Designing a minibinder against a Flavobacteriales response regulator

A binder lysine, reaching into a cluster of target aspartates, was the most distinctive residue at this site. The target was a response regulator from Flavobacteriales, possibly a single domain of it, and a 94-residue minibinder met it mainly through the binder's second and third helices.

Target sequence: MTHATKRFLLVDDDPNYNFINKVLLKRSFNEVHIDDFTVPEEGLEFIKSETSPNSPNGKTILLLDINMPIISGWEFLKAFELFDASIKDQYNIYILSSSIDPSDMNRANSNPRVIDFLEKPLNKEILLKIFG

Starting binder: SKLKRKNDKLVKEVKKAIKKKKSNMTPQLLGLIRYAYNGILGTMKTAEYYKNLAKKSKKAGDYKLFKAAKKMYEHLLDKINGSGKALLQLAEAQ

Backbone model:
Amino acid sequence: MTHATKRFLLVDDDPNYNFINKVLLKRSFNEVHIDDFTVPEEGLEFIKSETSPNSPNGKTILLLDINMPIISGWEFLKAFELFDASIKDQYNIYILSSSIDPSDMNRANSNPRVIDFLEKPLNKEILLKIFG
Amino acid sequence: SKLKRKNDKLVKEVKKAIKKKKSNMTPQLLGLIRYAYNGILGTMKTAEYYKNLAKKSKKAGDYKLFKAAKKMYEHLLDKINGSGKALLQLAEAQ
């Protein structure tokens, strides 16, 4: 893991949060590849077009905001579930939220593709602990 | 609102953290952090626009527009809180 480029996909309608997270990720890891989308439909199209199911460096880390106005993170996950298994298996999904709501936590915990439900903001210590 | 007041305080804390920590930053990092700070200020202005739109539309009896404008205002307040906390932690870590 320490010799592989880490791959992140950020989906959040807030361009400020995407920008800050990119700065943080680049400062936390030596080699990182980041794709980010403020329009969740574009993020879904990016995932659908992925053709590299056998990455030797492990899965792509999807950081997904749930609070998005046109397509929520939950609707994003529903659409993601319709993709081929070879695509879906390339992603480890983390849901991000600015506030903890027990019903959102329970919903996240019931989805087997969701690794964890995390409160914003992330920091270097958390990133290294989870992804380091 | 309560979240509005939290955000106003948070943005002041971000500004203070940048000022306190700027000598610990490369010019490149300081530039990135200031760019993000200005982005958050821009989102705050957009939130105020929707707050005022909600007030005007409610007064005019346009309850469909009122509901949509209020939802967008509350959404933007949530986004400001999230990105503001992220920027505060980034700045304070320097």

That lysine, K79, faced target D12, D13 and D65. Nearby, a target helix presented N16, Y17, F19, I20, V23 and R27. Each round made replacements in the binder, starting from the best design so far, and was judged against that design. All structures and binding effects were computed rather than measured, and may be mistaken.

Round 1. Y35→I, G39→Y, I40→Q and G82→I came together. Y35 had rested on target F19, the G39 backbone and I40 had engaged target N16, and G82 had grazed target Y17. With these replacements, predicted binding came out far weaker than for the starting design. No reliable pose emerged. A tyrosine may not have fitted where glycine approached so closely, though no replacement was tested separately.

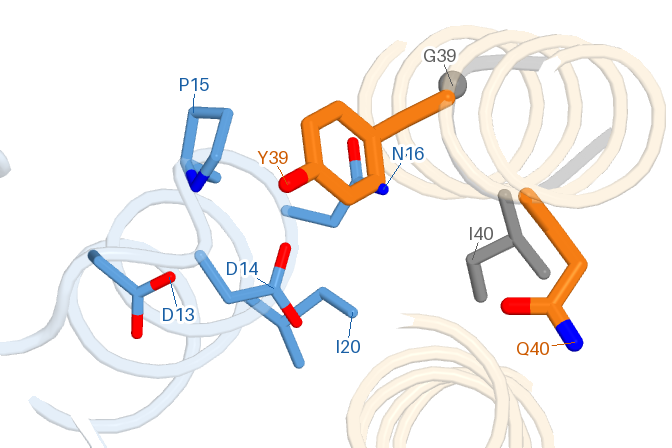
G39→Y and I40→Q overlaid on the earlier pose near target D14, N16 and I20, with old side chains gray, new ones orange and target residues blue. In every panel, a dashed line is a polar contact in that particular model; the text counts only contacts that most of the models share.

Round 2. Q28→K changed a residue with no steady target contact, and L32→D one that lay against target F19 and V23. The pair was flagged as probably tighter in the prediction and was carried forward. D32 kept the same neighbors, K28 found no partner, and binder L90 eased away from target V23. These contacts did not explain the gain, since aspartate usually suits a hydrophobic surface poorly.

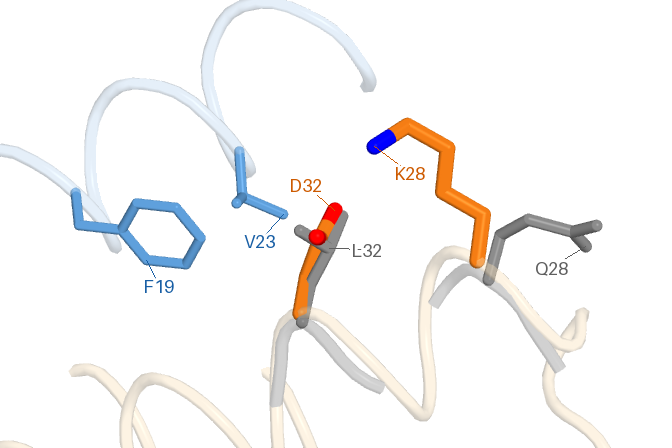
L32→D and Q28→K, with target F19 and V23.

Round 3. A86→S added a hydroxyl to an alanine that sat against target Y17. Its effect on binding was modelled, and the call was unfavorable. The binder shifted pose, and S86 held no steady contact. A plain methyl group probably suited the aromatic ring better, because burying a hydroxyl costs hydrogen bonds to water.

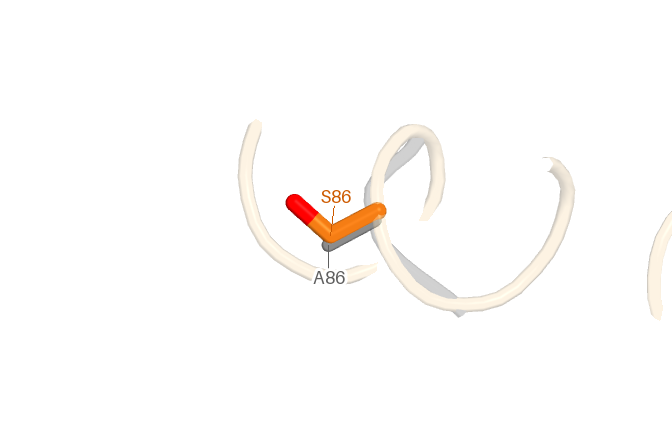
A86→S, with the two binders superimposed.

Round 4. D32→Y and K85→Y replaced residues touching target F19 and V23, and target P121, respectively. In the computation, the pair appeared to compromise binding severely. The binder sat differently, with neither tyrosine steadily engaged. One or both rings may have been too bulky for the earlier arrangement.

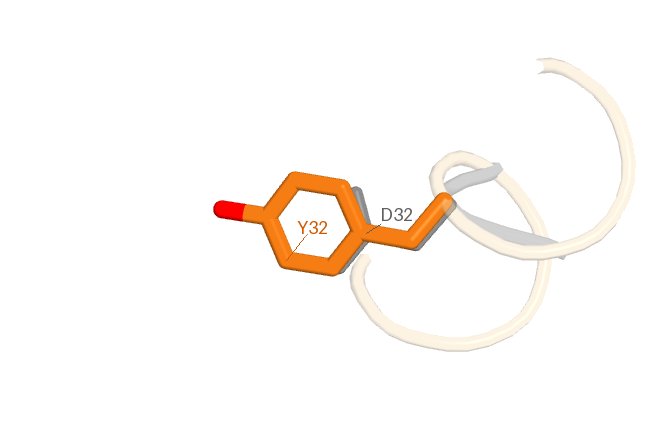
D32→Y, with the two binders superimposed.

Round 5. S83→Y accompanied L90→M. S83 had hydrogen-bonded to target D14 while nestling against N16 and Y17, and L90 had brushed target I20, V23 and L24. The predicted binding outlook was strongly negative. No dependable pose was found, perhaps because tyrosine overfilled the serine's small polar niche, although the methionine could also have contributed.

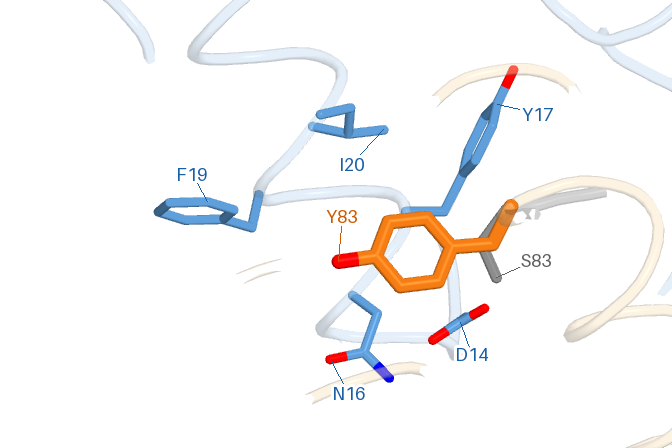
S83→Y among target D14, N16, Y17, F19 and I20.

Round 6. L29→G removed a side chain that leaned on target R27. With glycine there, predicted binding came out about equal to the best design so far, and leucine stayed. G29 only skimmed the arginine, which suggested that this packing was worth little.

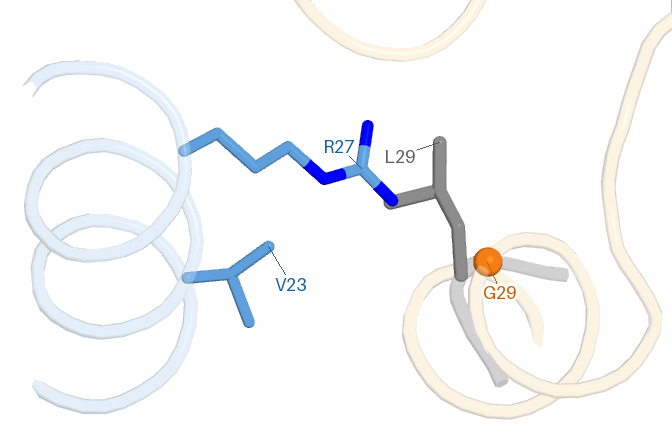
L29→G beside target V23 and R27.

Round 7. The replacements were G39→H, I40→M, S83→V and K85→G. G39 and I40 had met target N16, S83 target D14, N16 and Y17, and K85 target P121. The set was flagged as probably much looser in the prediction. In a different pose, H39 hydrogen-bonded to target N67 and S98 and touched S99, while the other new residues had no steady partners. The new bonds apparently could not repay the loss of the original fit.

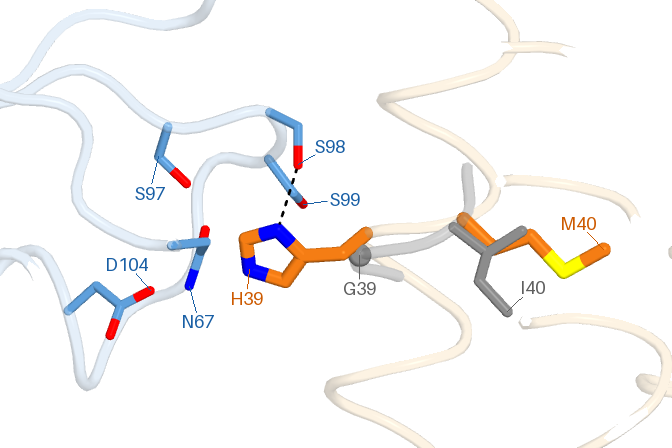
G39→H and I40→M, with the binders superimposed near target N67, S98 and S99.

Round 8. N24→H altered a first-helix residue that lacked any lasting target contact. The computed call on binding was neutral, and asparagine was retained. Histidine made no steady contact either, as might be expected outside the interface.

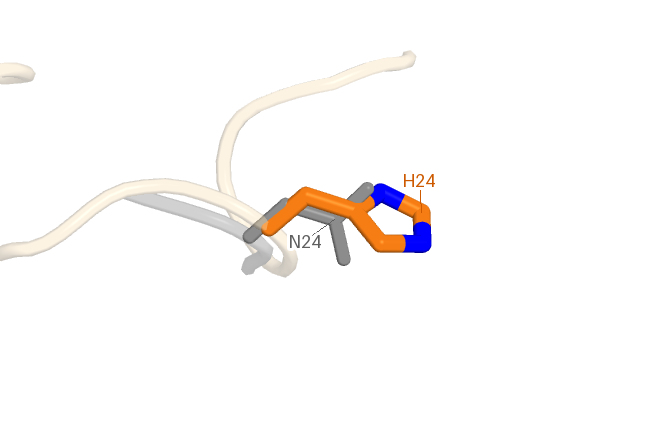
N24→H, with no target residue close enough to draw.

Round 9. G39→P, K85→R, A86→W and Q89→V were combined. G39 had bonded to target N16, A86 had touched target Y17, and K85 and Q89 had met target P121, with Q89 also bonding to target N123. By the calculation, binding appeared to suffer greatly. The binder could not be placed with confidence. Proline can disrupt a helix and tryptophan needs far more room than alanine, so either was a plausible cause.

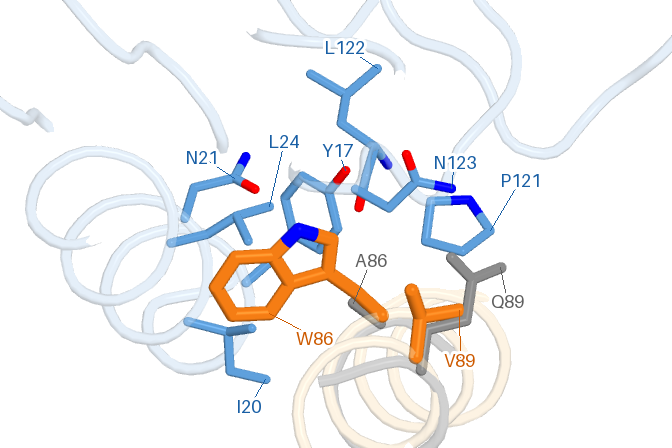
Q89→V and A86→W overlaid on the earlier pose near target Y17, I20, P121 and N123.

Round 10. K79→A came with G82→R, A86→Y and L87→Y. K79 had formed salt bridges with target D12, D13 and D65, and G82 had grazed target Y17 and P121. A86 and L87 had rested on target Y17 and I20, respectively. The modelled outlook for binding was very poor, and no trustworthy pose resulted. Removing the charge that matched the aspartates and crowding the helix face were both likely liabilities.

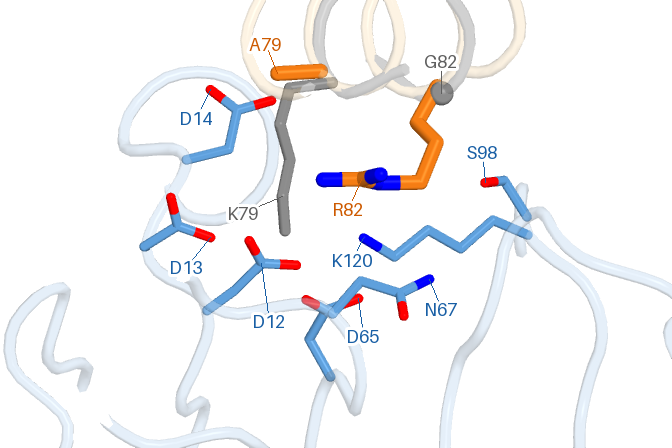
K79→A and G82→R overlaid on the earlier pose near target D12, D13, D65 and K120.

Round 11. A91→V enlarged a third-helix residue with no steady target partner. With valine, predicted binding came out weaker than for the best design so far. V91 also lacked a partner, so the contacts offered no explanation. Valine's lower preference for helices was one possibility.

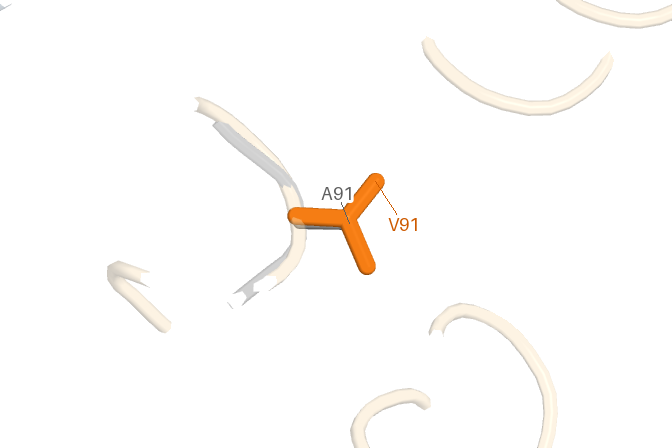
A91→V, with no target residue in drawing range.

Round 12. This round joined L29→Q, D32→V, G82→V and S83→N. On the target, L29 had touched R27, D32 had met F19 and V23, G82 had skimmed Y17 and P121, and S83 had engaged D14, N16 and Y17. The prediction flagged the set as probably far looser. V82 packed against target Y17, S98, K120 and P121, while V32 and N83 kept the old partners and N83 added target I20. However, Q29 lost target R27, I40 lost target N16, H75 lost its bond to target D13, and K79 lost its salt bridge to target D12. Extra packing seemingly did not offset the disturbed polar contacts.

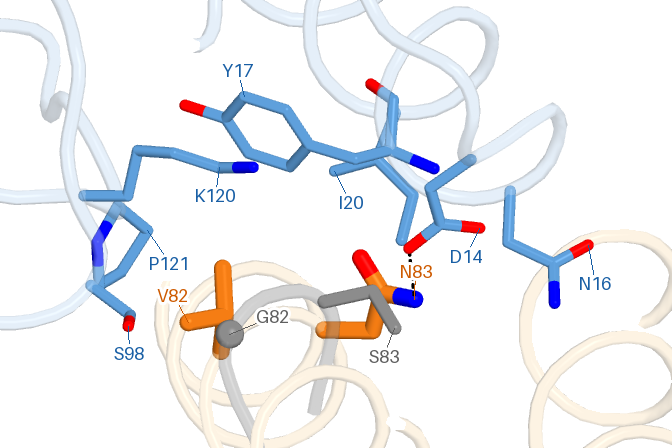
S83→N and G82→V among target D14, N16, Y17, K120 and P121.

Round 13. L90→Q replaced a leucine in light contact with target I20, V23 and L24. Its effect on binding was computed, and the call was strongly unfavorable. The pose changed, leaving Q90 without a steady partner. A polar amide probably suited this hydrophobic patch poorly, however slight the leucine's contact had looked.

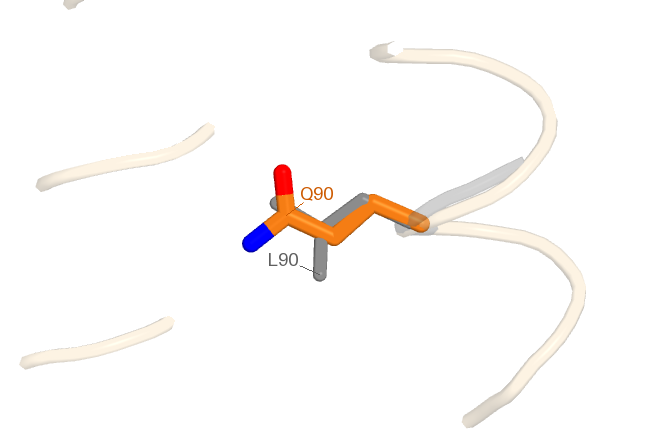
L90→Q, with the two binders superimposed.

Round 14. R34→Q, T43→S, Y63→K and G84→L were made together. Only T43 had a steady contact, a hydrogen bond to target N16. In the model, the set appeared to boost binding, and it was carried forward. S43 kept that bond, and binder H75 and D78 picked up contacts with target N67, as in the starting model. Binder S83 traded packing on target N16 and Y17 for a bond to the Y17 backbone, while Q89 left target P121. Leucine in place of glycine may have steadied the third helix, but no single replacement could be credited.

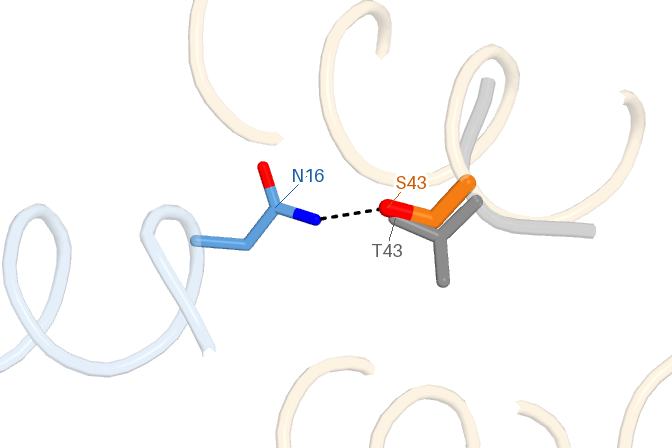
T43→S beside target N16.

Round 15. L29→V, D78→N, A86→R and Q89→N followed. L29 had touched target R27 and A86 target Y17 and I20, while D78 had hydrogen-bonded to target N67 and S98, and Q89 to target N123. The predicted binding outlook was sharply negative. The binder moved, and none of the new residues held a steady contact. A long, charged arginine in the alanine's hydrophobic seat was one suspect.

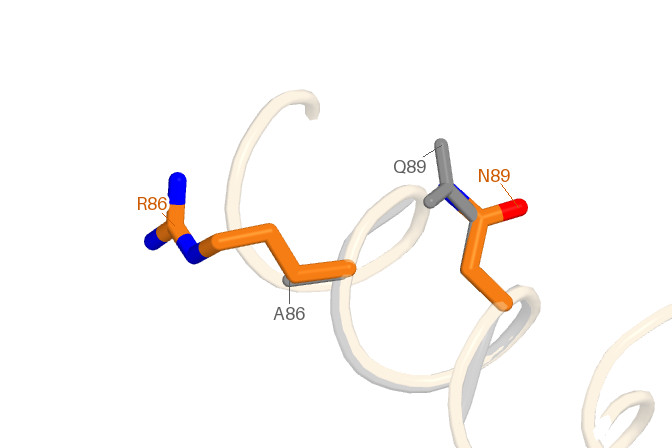
A86→R and Q89→N, with the two binders superimposed.

Round 16. G82→T gave a side chain to a position that had only grazed target Y17 and P121. With threonine, predicted binding came out stronger, and the replacement was kept. T82 lay against target Y17 and K120, and binder A86 reached target P121, although H75 and D78 let go of target N67. Threonine probably filled a gap. Isoleucine, arginine and valine had been tried here only alongside other replacements, so their own effects remained unknown.

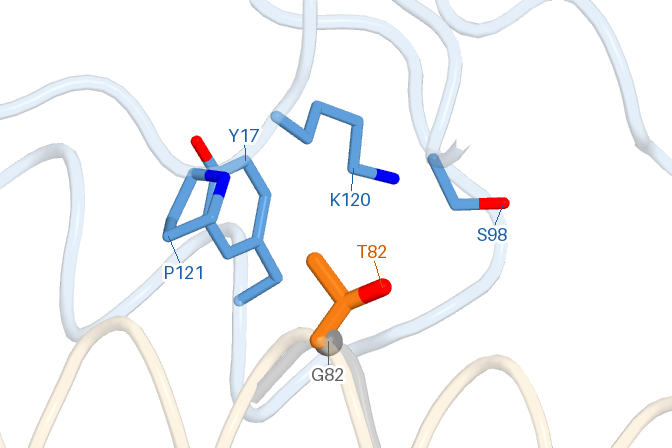
G82→T among target Y17, S98, K120 and P121.

Round 17. G31→A changed a residue without steady target contact, and D78→V one that hydrogen-bonded to target S98. Predicted binding was flagged as probably indistinguishable from the best design so far, and neither was adopted. A31 found no partner and V78 merely brushed the serine, suggesting that the bond was dispensable.

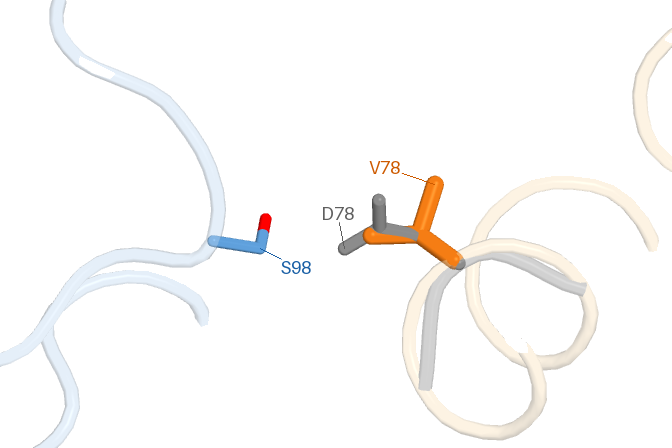
D78→V beside target S98.

Round 18. Y35→R, I40→L, D78→S and K79→V replaced residues that had engaged target F19, N16, S98 and the aspartate cluster, respectively. The computed call on binding was heavily unfavorable, and no credible pose was obtained. Valine could not supply the lysine's salt bridges, a likely cause, though the other replacements may have shared the blame.

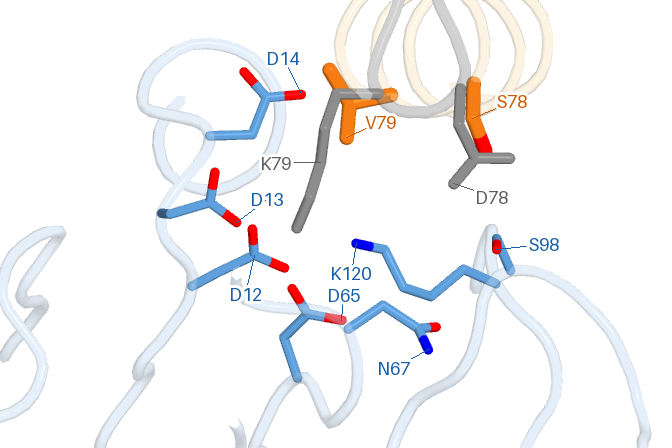
K79→V and D78→S near target D12, D13, D65 and S98.

The best design overall came from round 16 and was predicted to bind far better than the start, in a confidently modelled pose. It carried Q28→K, L32→D, R34→Q, T43→S, Y63→K, G82→T and G84→L.

Final binder: SKLKRKNDKLVKEVKKAIKKKKSNMTPKLLGDIQYAYNGILGSMKTAEYYKNLAKKSKKAGDKKLFKAAKKMYEHLLDKINTSLKALLQLAEAQ

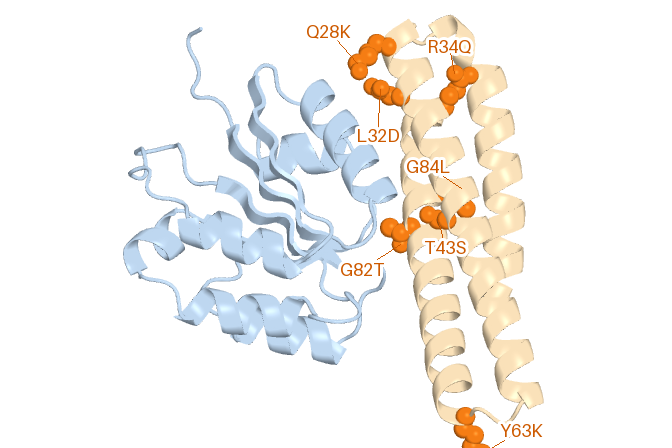
The whole final complex, with the target pale blue, the binder pale orange and side chains that differ from the start as orange spheres.

The predictions favored a binder with lysine at 79 facing the target's aspartates, supported by hydrogen bonds from H75 and S83 to target D13 and D14. Around target Y17 they favored compact side chains, threonine at 82 and alanine at 86, and near target V23 a leucine at 90, each backed by a single replacement. On the binder's second helix, the favored design met target N16 with G39, I40 and a small hydroxyl at 43, and covered target F19 with D32, Y35 and A36. Those choices, like K79 and S83, rested on modelled contacts and grouped replacements. Binder positions 24, 29, 31 and 78 tolerated at least one change. The predictions argued against serine at 86, glutamine at 90 and valine at 91 and, less directly, against removing the charge at 79 or putting bulky residues at 39, 83 and 86.